Mutating a helical minibinder against a nucleoside 2-deoxyribosyltransferase

The starting design was a 70-residue minibinder with two helices resting on a largely helical face of a nucleoside 2-deoxyribosyltransferase from the Parcubacteria group. Structures came from computation, as did every verdict on whether a mutation helped, hurt or left binding alone; nothing was measured.

Target, possibly one domain of the enzyme: MKIYLSYKFTGEKRTVLKTDLNAIIHTLEAADHTVFCAFQQEGLFQQHHYTAKQIIDSSLPHLRAADILLAYIKSNDKSEGMLLEIGYAYALKKPIYAAIRQGVATRYISTMANQVIRYKSLKQLQSQLSALSPLV

Starting design: DEEDEEDEEELFLILLAIFLVIFMEKLEEASDGELTEGEEAEIFREAFEEAEEIVEEIAERAEEEEEEEQ

Structure prediction before any mutation:
Amino acid sequence: MKIYLSYKFTGEKRTVLKTDLNAIIHTLEAADHTVFCAFQQEGLFQQHHYTAKQIIDSSLPHLRAADILLAYIKSNDKSEGMLLEIGYAYALKKPIYAAIRQGVATRYISTMANQVIRYKSLKQLQSQLSALSPLV
Amino acid sequence: DEEDEEDEEELFLILLAIFLVIFMEKLEEASDGELTEGEEAEIFREAFEEAEEIVEEIAERAEEEEEEEQ
């Protein structure tokens, strides 16, 4: 599958987030999925002072081409970028998989998701993602 | 309520995202690129109304799911 990986940036240490995302991407690619994750281009966006419109314009084509959106959620901290991406996927009728850490509460994201994946650790999440299959 | 304000902000962002997609899709469908301002305004209004209906459904389902989990 082509997977759009959405993540929460706000409130996270960059090095920890990078490690988590690389592990998820590796697991998905080892299962023969293709992954788009804007994190690999984040330095470019900040360096060039991109507007919200420019960030959306650069991400939306990848989301249209994706088979699913996968949201990686490890805390209750809000992420405007993630909410926008989930709203886009919902309107495009893209399947939404929400990987939500156990004990984290999301009100609208879990409702909008076609599948909720609960996990206690990154290692457990990787195991579940190795068996990921399309809904419907 | 503090929770209500945060929920309203989340719903607004979801509404905005859904609206933008519907609006752009309607512009693409309507077009070989020759729309008047009046035609664009009508598409804007239609896209916003559709987005509002979708967000209302999301909010209703979220409320129902919250009640079931009690």

The binder's first helix ran along the target's Leu83, Leu84, Gly87, Tyr88, Ala91 and Leu92. Its second covered the target's Tyr90 and Thr111, and both reached Tyr108 and Met112. Around the edge, acidic binder residues formed salt bridges with the target's Arg64, Lys78 and Arg107.

Variant 1. R61T replaced a second-helix arginine that hydrogen-bonded to the target's Tyr90 and lay against its Thr111. The modelled interaction was about as strong as before, and the starting design was retained. Threonine kept the Thr111 contact but lost the hydrogen bond, which therefore seemed dispensable.

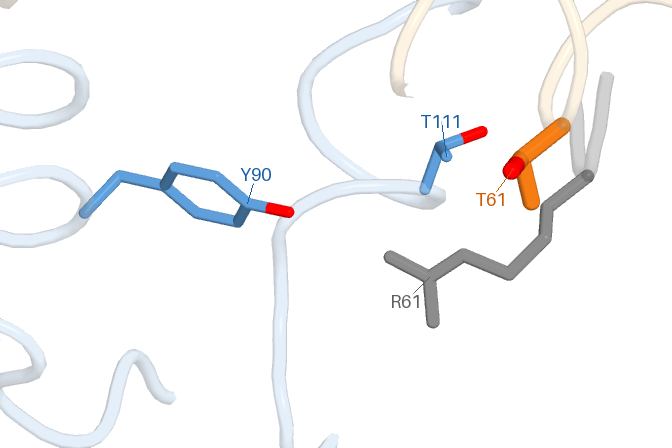
R61T near the target's Tyr90 and Thr111, with the old side chain gray, the new one orange and target residues blue. These views use one predicted model apiece and draw its polar contacts as dashes; a bond that most other predictions lack is treated as absent in the text.

Variant 2. A17G removed a first-helix methyl group that sat against the target's Leu84, Gly87 and Tyr88. The modelled interaction grew stronger, making this the best design so far. Gly17 only grazed those residues, but the binder's Leu20 now reached Tyr88, and its Arg61 hydrogen-bonded to the backbone of the target's Thr111. Glycine usually destabilizes a helix, yet here it probably let the binder settle closer.

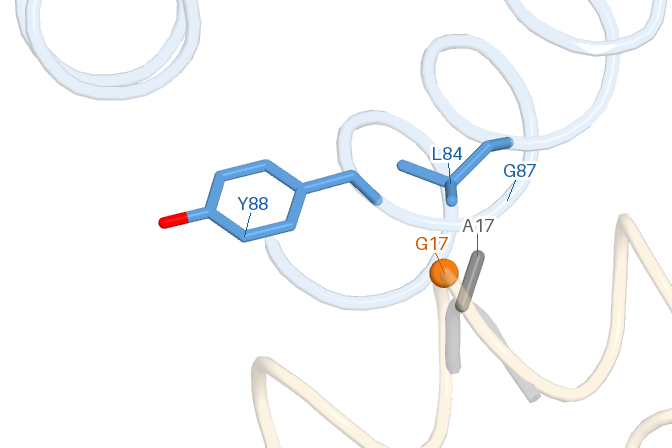
A17G opposite the target's Leu84, Gly87 and Tyr88.

Variant 3. E6A and R61P changed a glutamate touching the target's Lys78 and the arginine bonded to its Tyr90 and Thr111. By the model, this variant was less likely to bind, and it was dropped. Neither new residue held a steady contact, and the binder's Ala62 and Glu65 lost interactions too. Proline, which lacks the amide hydrogen a helix needs, may have distorted the second helix, although E6A could have contributed.

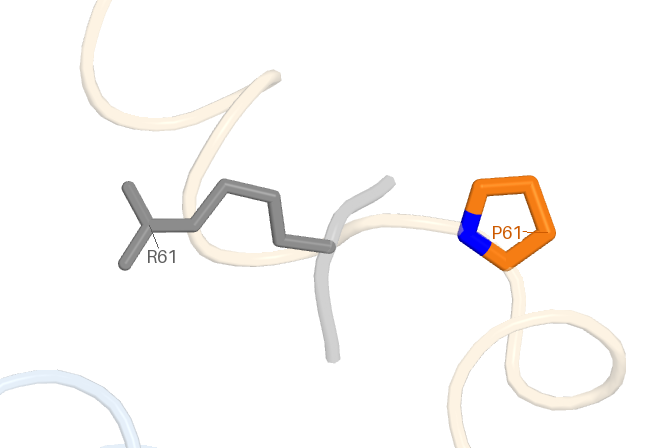
R61P, with the old binder laid onto the new pose and no target residue close enough to draw.

Variant 4. E8R, E10A and M24R all fell in the first helix. Glu10 had touched the target's Lys78, Leu83 and Tyr108, while Glu8 and Met24 had no steady partners. Predicted binding strengthened, and all three mutations were carried forward. Ala10 touched only Tyr108, Arg8 made no lasting contact, and Arg24 lay against the target's Arg64 despite their like charges. Removing a carboxylate from beside hydrophobic residues may have helped, but no mutation could be credited individually.

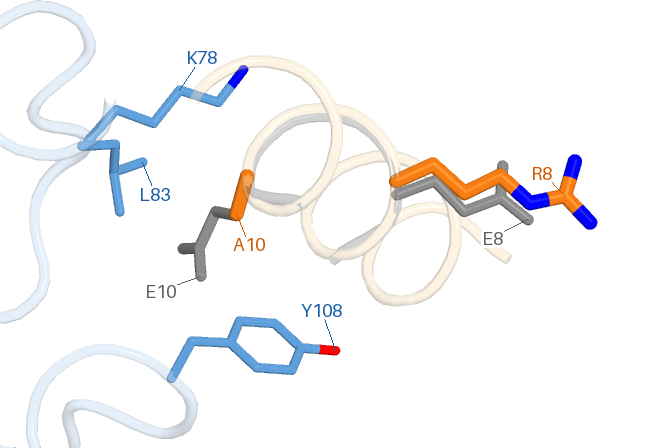
E10A and E8R, shown with the target's Lys78, Leu83 and Tyr108.

Variant 5. L13T and A62P replaced a leucine beside the target's Glu80 and Leu83 and an alanine against its Tyr108 and Thr111. The modelled interaction weakened, so both were discarded. Thr13 kept its neighbours and added Leu84, but Pro62 scarcely reached Thr111. The binder's Glu65 also lost Thr111, while its Glu63 made a new salt bridge to the target's Arg107. These shifts suggested that proline had disturbed the end of the second helix.

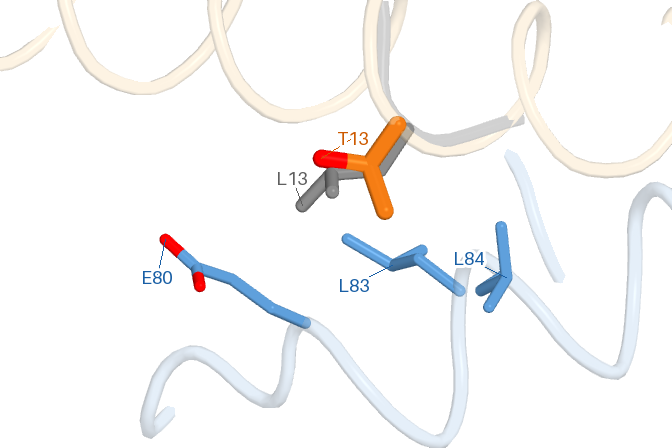
L13T beside the target's Glu80, Leu83 and Leu84.

Variant 6. L13A, on its own, shortened the leucine that met the target's Glu80 and Leu83. Predicted binding held steady, and the best design so far stayed in place. Alanine reached both residues, so a large side chain appeared unnecessary here.

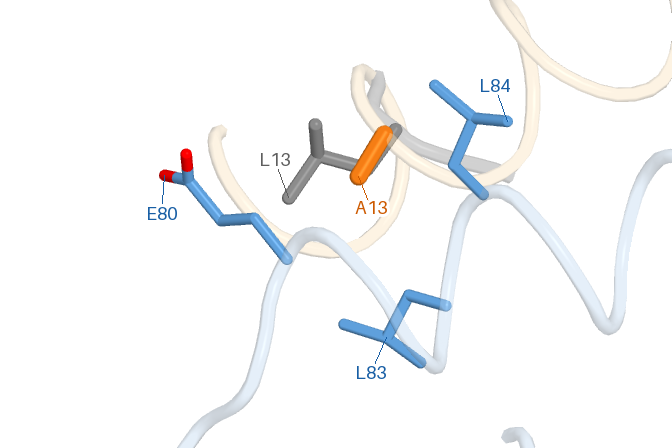
L13A with the target's Glu80, Leu83 and Leu84.

Variant 7. L20W, V21M and E66P came together. Leu20 had touched the target's Tyr88, Val21 its Tyr88, Ala91 and Leu92, and Glu66 had formed a salt bridge with its Arg107. The model made this variant less likely to bind, and it was set aside. Trp20 added the target's Ile56 and Met21 kept valine's partners, but Pro66 lost Arg107, and the binder's Glu65 and Arg24 lost contacts as well. Proline was a plausible cause, though the added bulk could not be excluded.

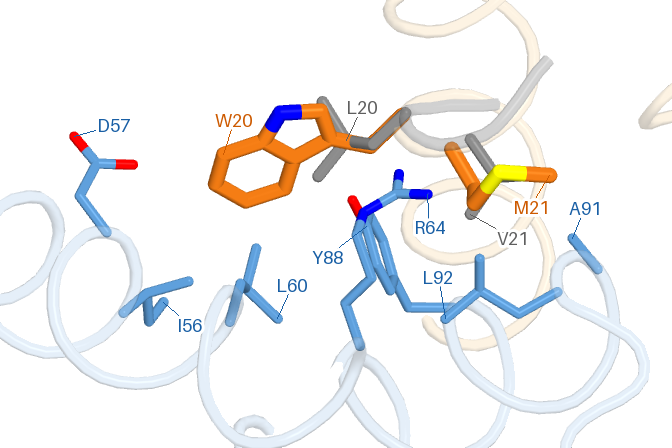
V21M and L20W among target residues including Ile56, Tyr88, Ala91 and Leu92.

Variant 8. I14G and R61G removed an isoleucine nestled among the target's Leu83, Tyr108 and Met112 and the arginine bonded to its Tyr90 and Thr111. The modelled interaction became far weaker, and the pair was rejected. The binder could no longer be placed reliably. Since position 61 had tolerated threonine, losing the hydrophobic bulk of Ile14 seemed the likelier cause, although two more glycines could also have loosened the helices.

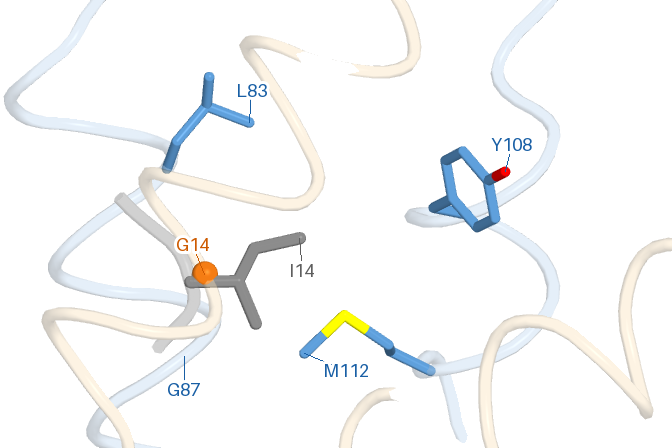
I14G amid the target's Leu83, Gly87, Tyr108 and Met112.

Variant 9. E9N, L11N and L20H altered a glutamate salt-bridged to the target's Lys78 and leucines resting against its Tyr108 and Tyr88, respectively. Binding became much less likely by the model, and none was kept. Asn9 lost the salt bridge, Asn11 hydrogen-bonded to Tyr108, and His20 still touched Tyr88. Polar groups are costly to bury, and these may have been poor substitutes for leucine against aromatic rings, but the three effects were not separated.

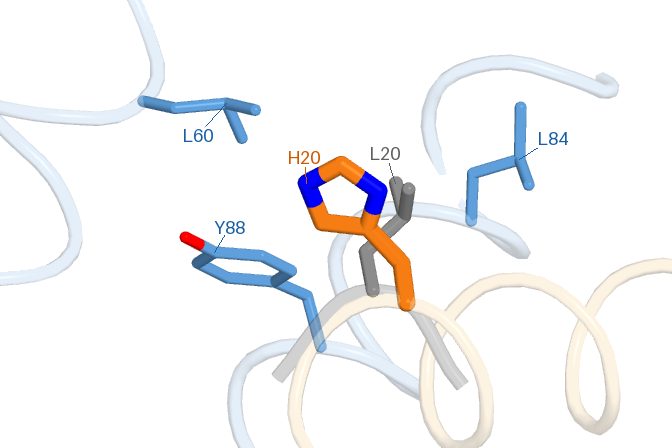
L20H near the target's Leu60, Leu84 and Tyr88.

Variant 10. D1S changed the binder's first residue, which had no steady target contact, and L13A again trimmed the leucine beside the target's Glu80 and Leu83. The pair strengthened the modelled interaction and gave the new best design so far. Ala13 kept both neighbours, and Ser1 found no partner. Because L13A alone had been neutral, the gain pointed to D1S or the combination, but the contacts did not explain it.

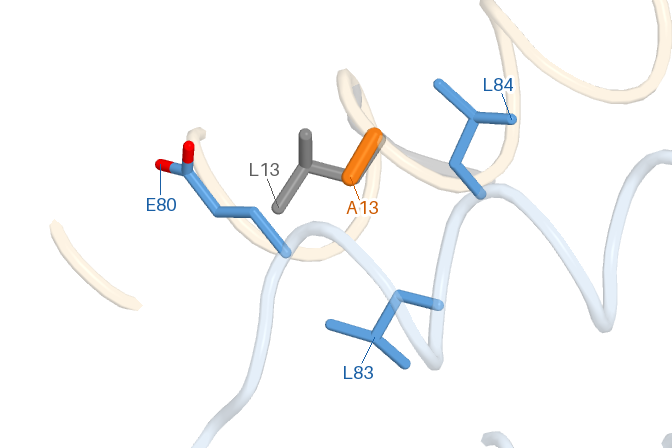
L13A facing the target's Glu80, Leu83 and Leu84.

Variant 11. A62V enlarged the second-helix alanine lying against the target's Tyr108 and Thr111. The variant was about as likely to bind, by the model, and was not adopted. Valine kept both contacts and added Arg107, suggesting room for a little more bulk but no reward for it.

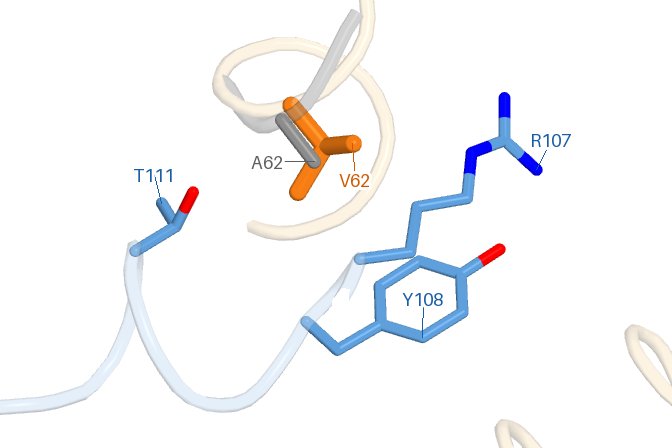
A62V against the target's Arg107, Tyr108 and Thr111.

Variant 12. L20M exchanged the leucine touching the target's Tyr88 for a more flexible hydrophobic residue. Predicted strength was essentially unchanged, so leucine stayed. Methionine also reached the target's Leu60 and Leu84, and the binder's Glu9 paired with the target's Lys78. Methionine's reach may have been offset by the cost of ordering its side chain.

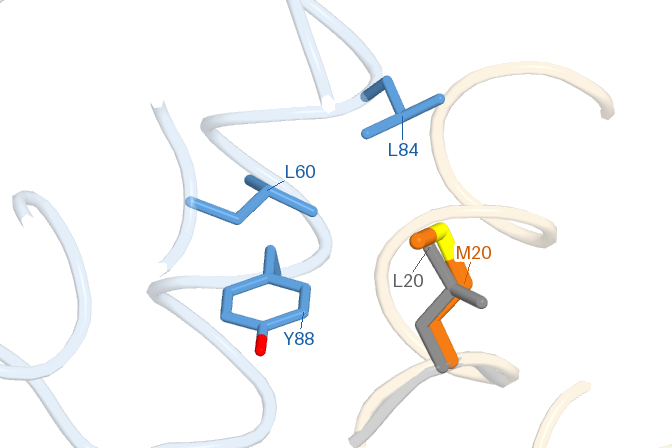
L20M with the target's Leu60, Leu84 and Tyr88.

Variant 13. V21A reduced the valine that met the target's Tyr88, Ala91 and Leu92. This made no clear difference to the modelled interaction, and valine was retained. Alanine lost Ala91 but kept the other two, which apparently sufficed.

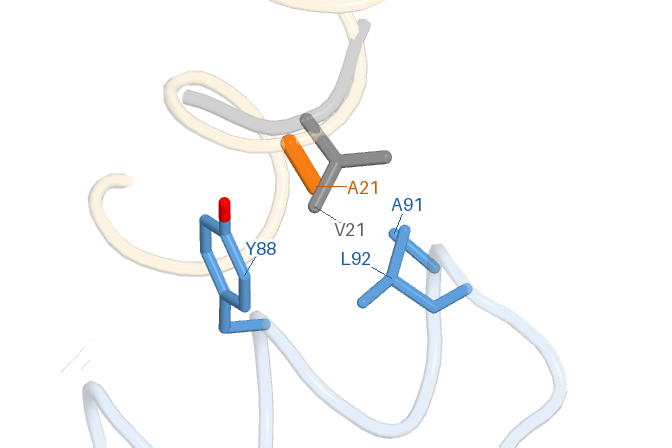
V21A beside the target's Tyr88, Ala91 and Leu92.

Variant 14. G17L put leucine where glycine had skimmed the target's Leu84, Gly87 and Tyr88. Predicted binding weakened sharply, and glycine remained. The model found no dependable arrangement of the complex. Together with the earlier advantage of glycine over alanine, this suggested that the helices approached too closely here to accommodate even a hydrophobic side chain comfortably.

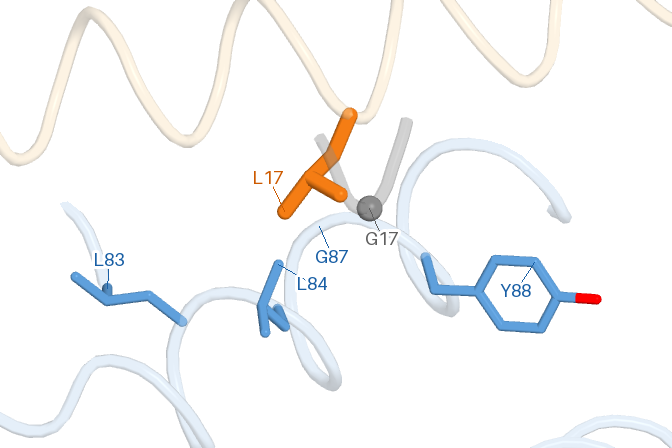
G17L opposite the target's Leu83, Leu84, Gly87 and Tyr88.

Variant 15. G33A changed a binder loop residue with no steady target contact. The modelled interaction neither gained nor lost appreciably, and the mutation was not kept. Alanine also stayed clear of the target, which probably explained the indifference.

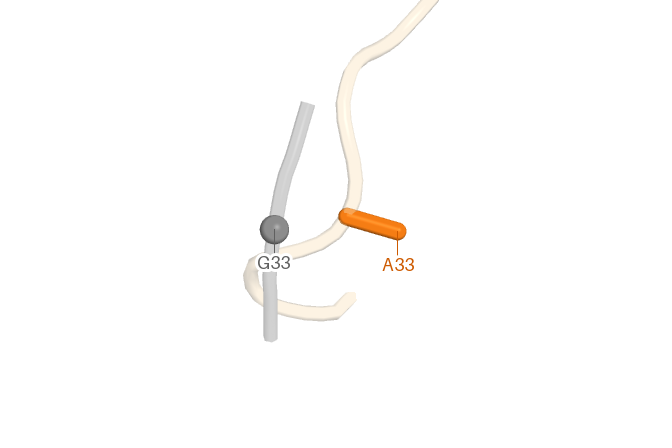
G33A, with no target residue near enough to be drawn.

Variant 16. L20M, at the leucine beside the target's Tyr88, was paired with D32E, at a loop aspartate with no target partner. By the model, binding was about equally likely, and the best design so far stood. Met20 touched the target's Leu60 and Tyr88, while Glu32 remained uninvolved. Both substitutions conserved the original chemistry, consistent with their lack of effect.

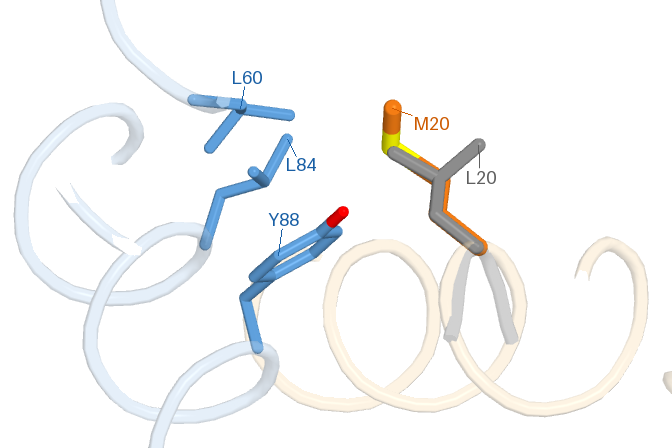
L20M alongside the target's Leu60, Leu84 and Tyr88.

Variant 17. I14Q, I58M and A62L changed three neighbours of one target patch. Ile14 had touched its Leu83, Tyr108 and Met112, Ile58 its Tyr90 and Met112, and Ala62 its Tyr108 and Thr111. The modelled interaction was much weaker, and all three were discarded. No trustworthy binding position emerged. A polar amide at position 14 probably suited this hydrophobic patch poorly, though Met58 or Leu62 might have crowded it.

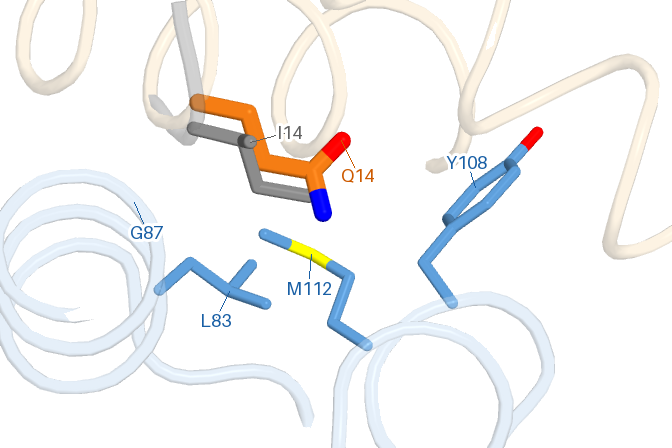
I14Q near the target's Leu83, Gly87, Tyr108 and Met112, with the variant laid onto the earlier design's pose.

Variant 18. D7Y, G17D and R24Q replaced an aspartate salt-bridged to the target's Arg107, the glycine over its Gly87, and the arginine beside its Arg64. The model rated this variant far less likely to bind, and it was rejected. The binder's placement became uncertain. Asp17 would have brought bulk and charge into a site that had not accepted leucine, making it the leading suspect, although the other mutations were never tested alone.

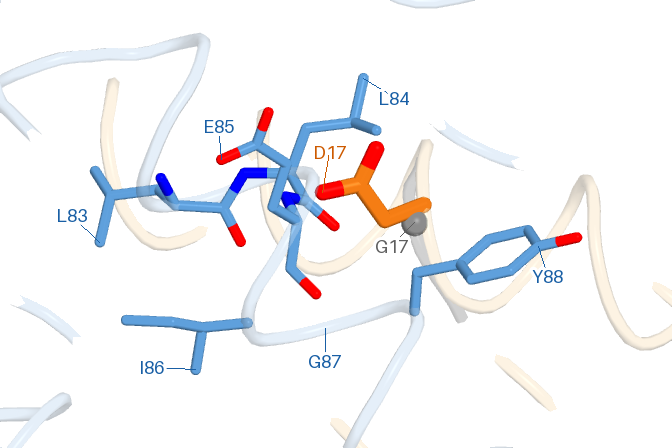
G17D near the target's Leu83 through Tyr88, with the variant laid onto the earlier design's pose.

The best design overall was variant 10, carrying D1S, E8R, E10A, L13A, A17G and M24R. Its interface was confidently modelled, and its predicted binding was far stronger than that of the starting design.

Final design: SEEDEEDREALFAILLGIFLVIFREKLEEASDGELTEGEEAEIFREAFEEAEEIVEEIAERAEEEEEEEQ

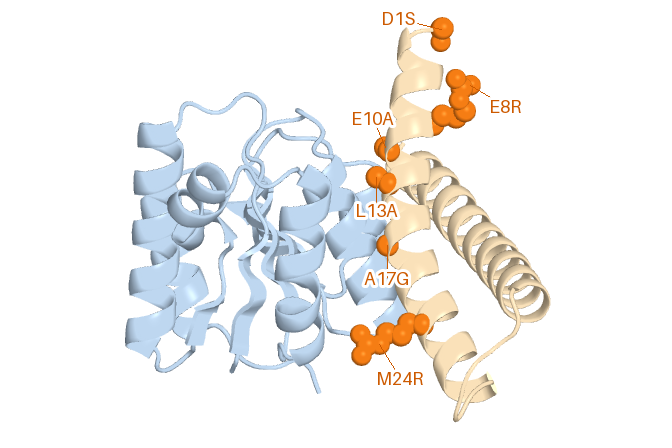
The whole final complex, with the target pale blue, the binder pale orange and side chains that differ from the start as orange spheres.

Against this target, the predictions favored a close, largely hydrophobic fit. The clearest preference was for glycine at binder position 17, opposite the target's Gly87. Ile14 appeared to anchor the binder among the target's Leu83, Tyr108 and Met112, although it was only ever changed alongside other residues. Nonpolar side chains at binder positions 11 and 20 covered the target's Tyr108 and Tyr88, while the binder's Ile18, Ile54 and Ile58 met the surface around Ala91, Tyr90 and Met112. Alanine sufficed at binder positions 13, 21 and 62.

At the rim, the binder's Arg61 and Glu65 hydrogen-bonded to the target's Thr111, and its Asp7 and Glu66 paired with the target's Arg107, though threonine could stand in at position 61. The predictions favored avoiding bulk or charge at position 17 and, less certainly because those mutations came in groups, polar residues at 11, 14 and 20, glycine at 14, and proline in the second helix.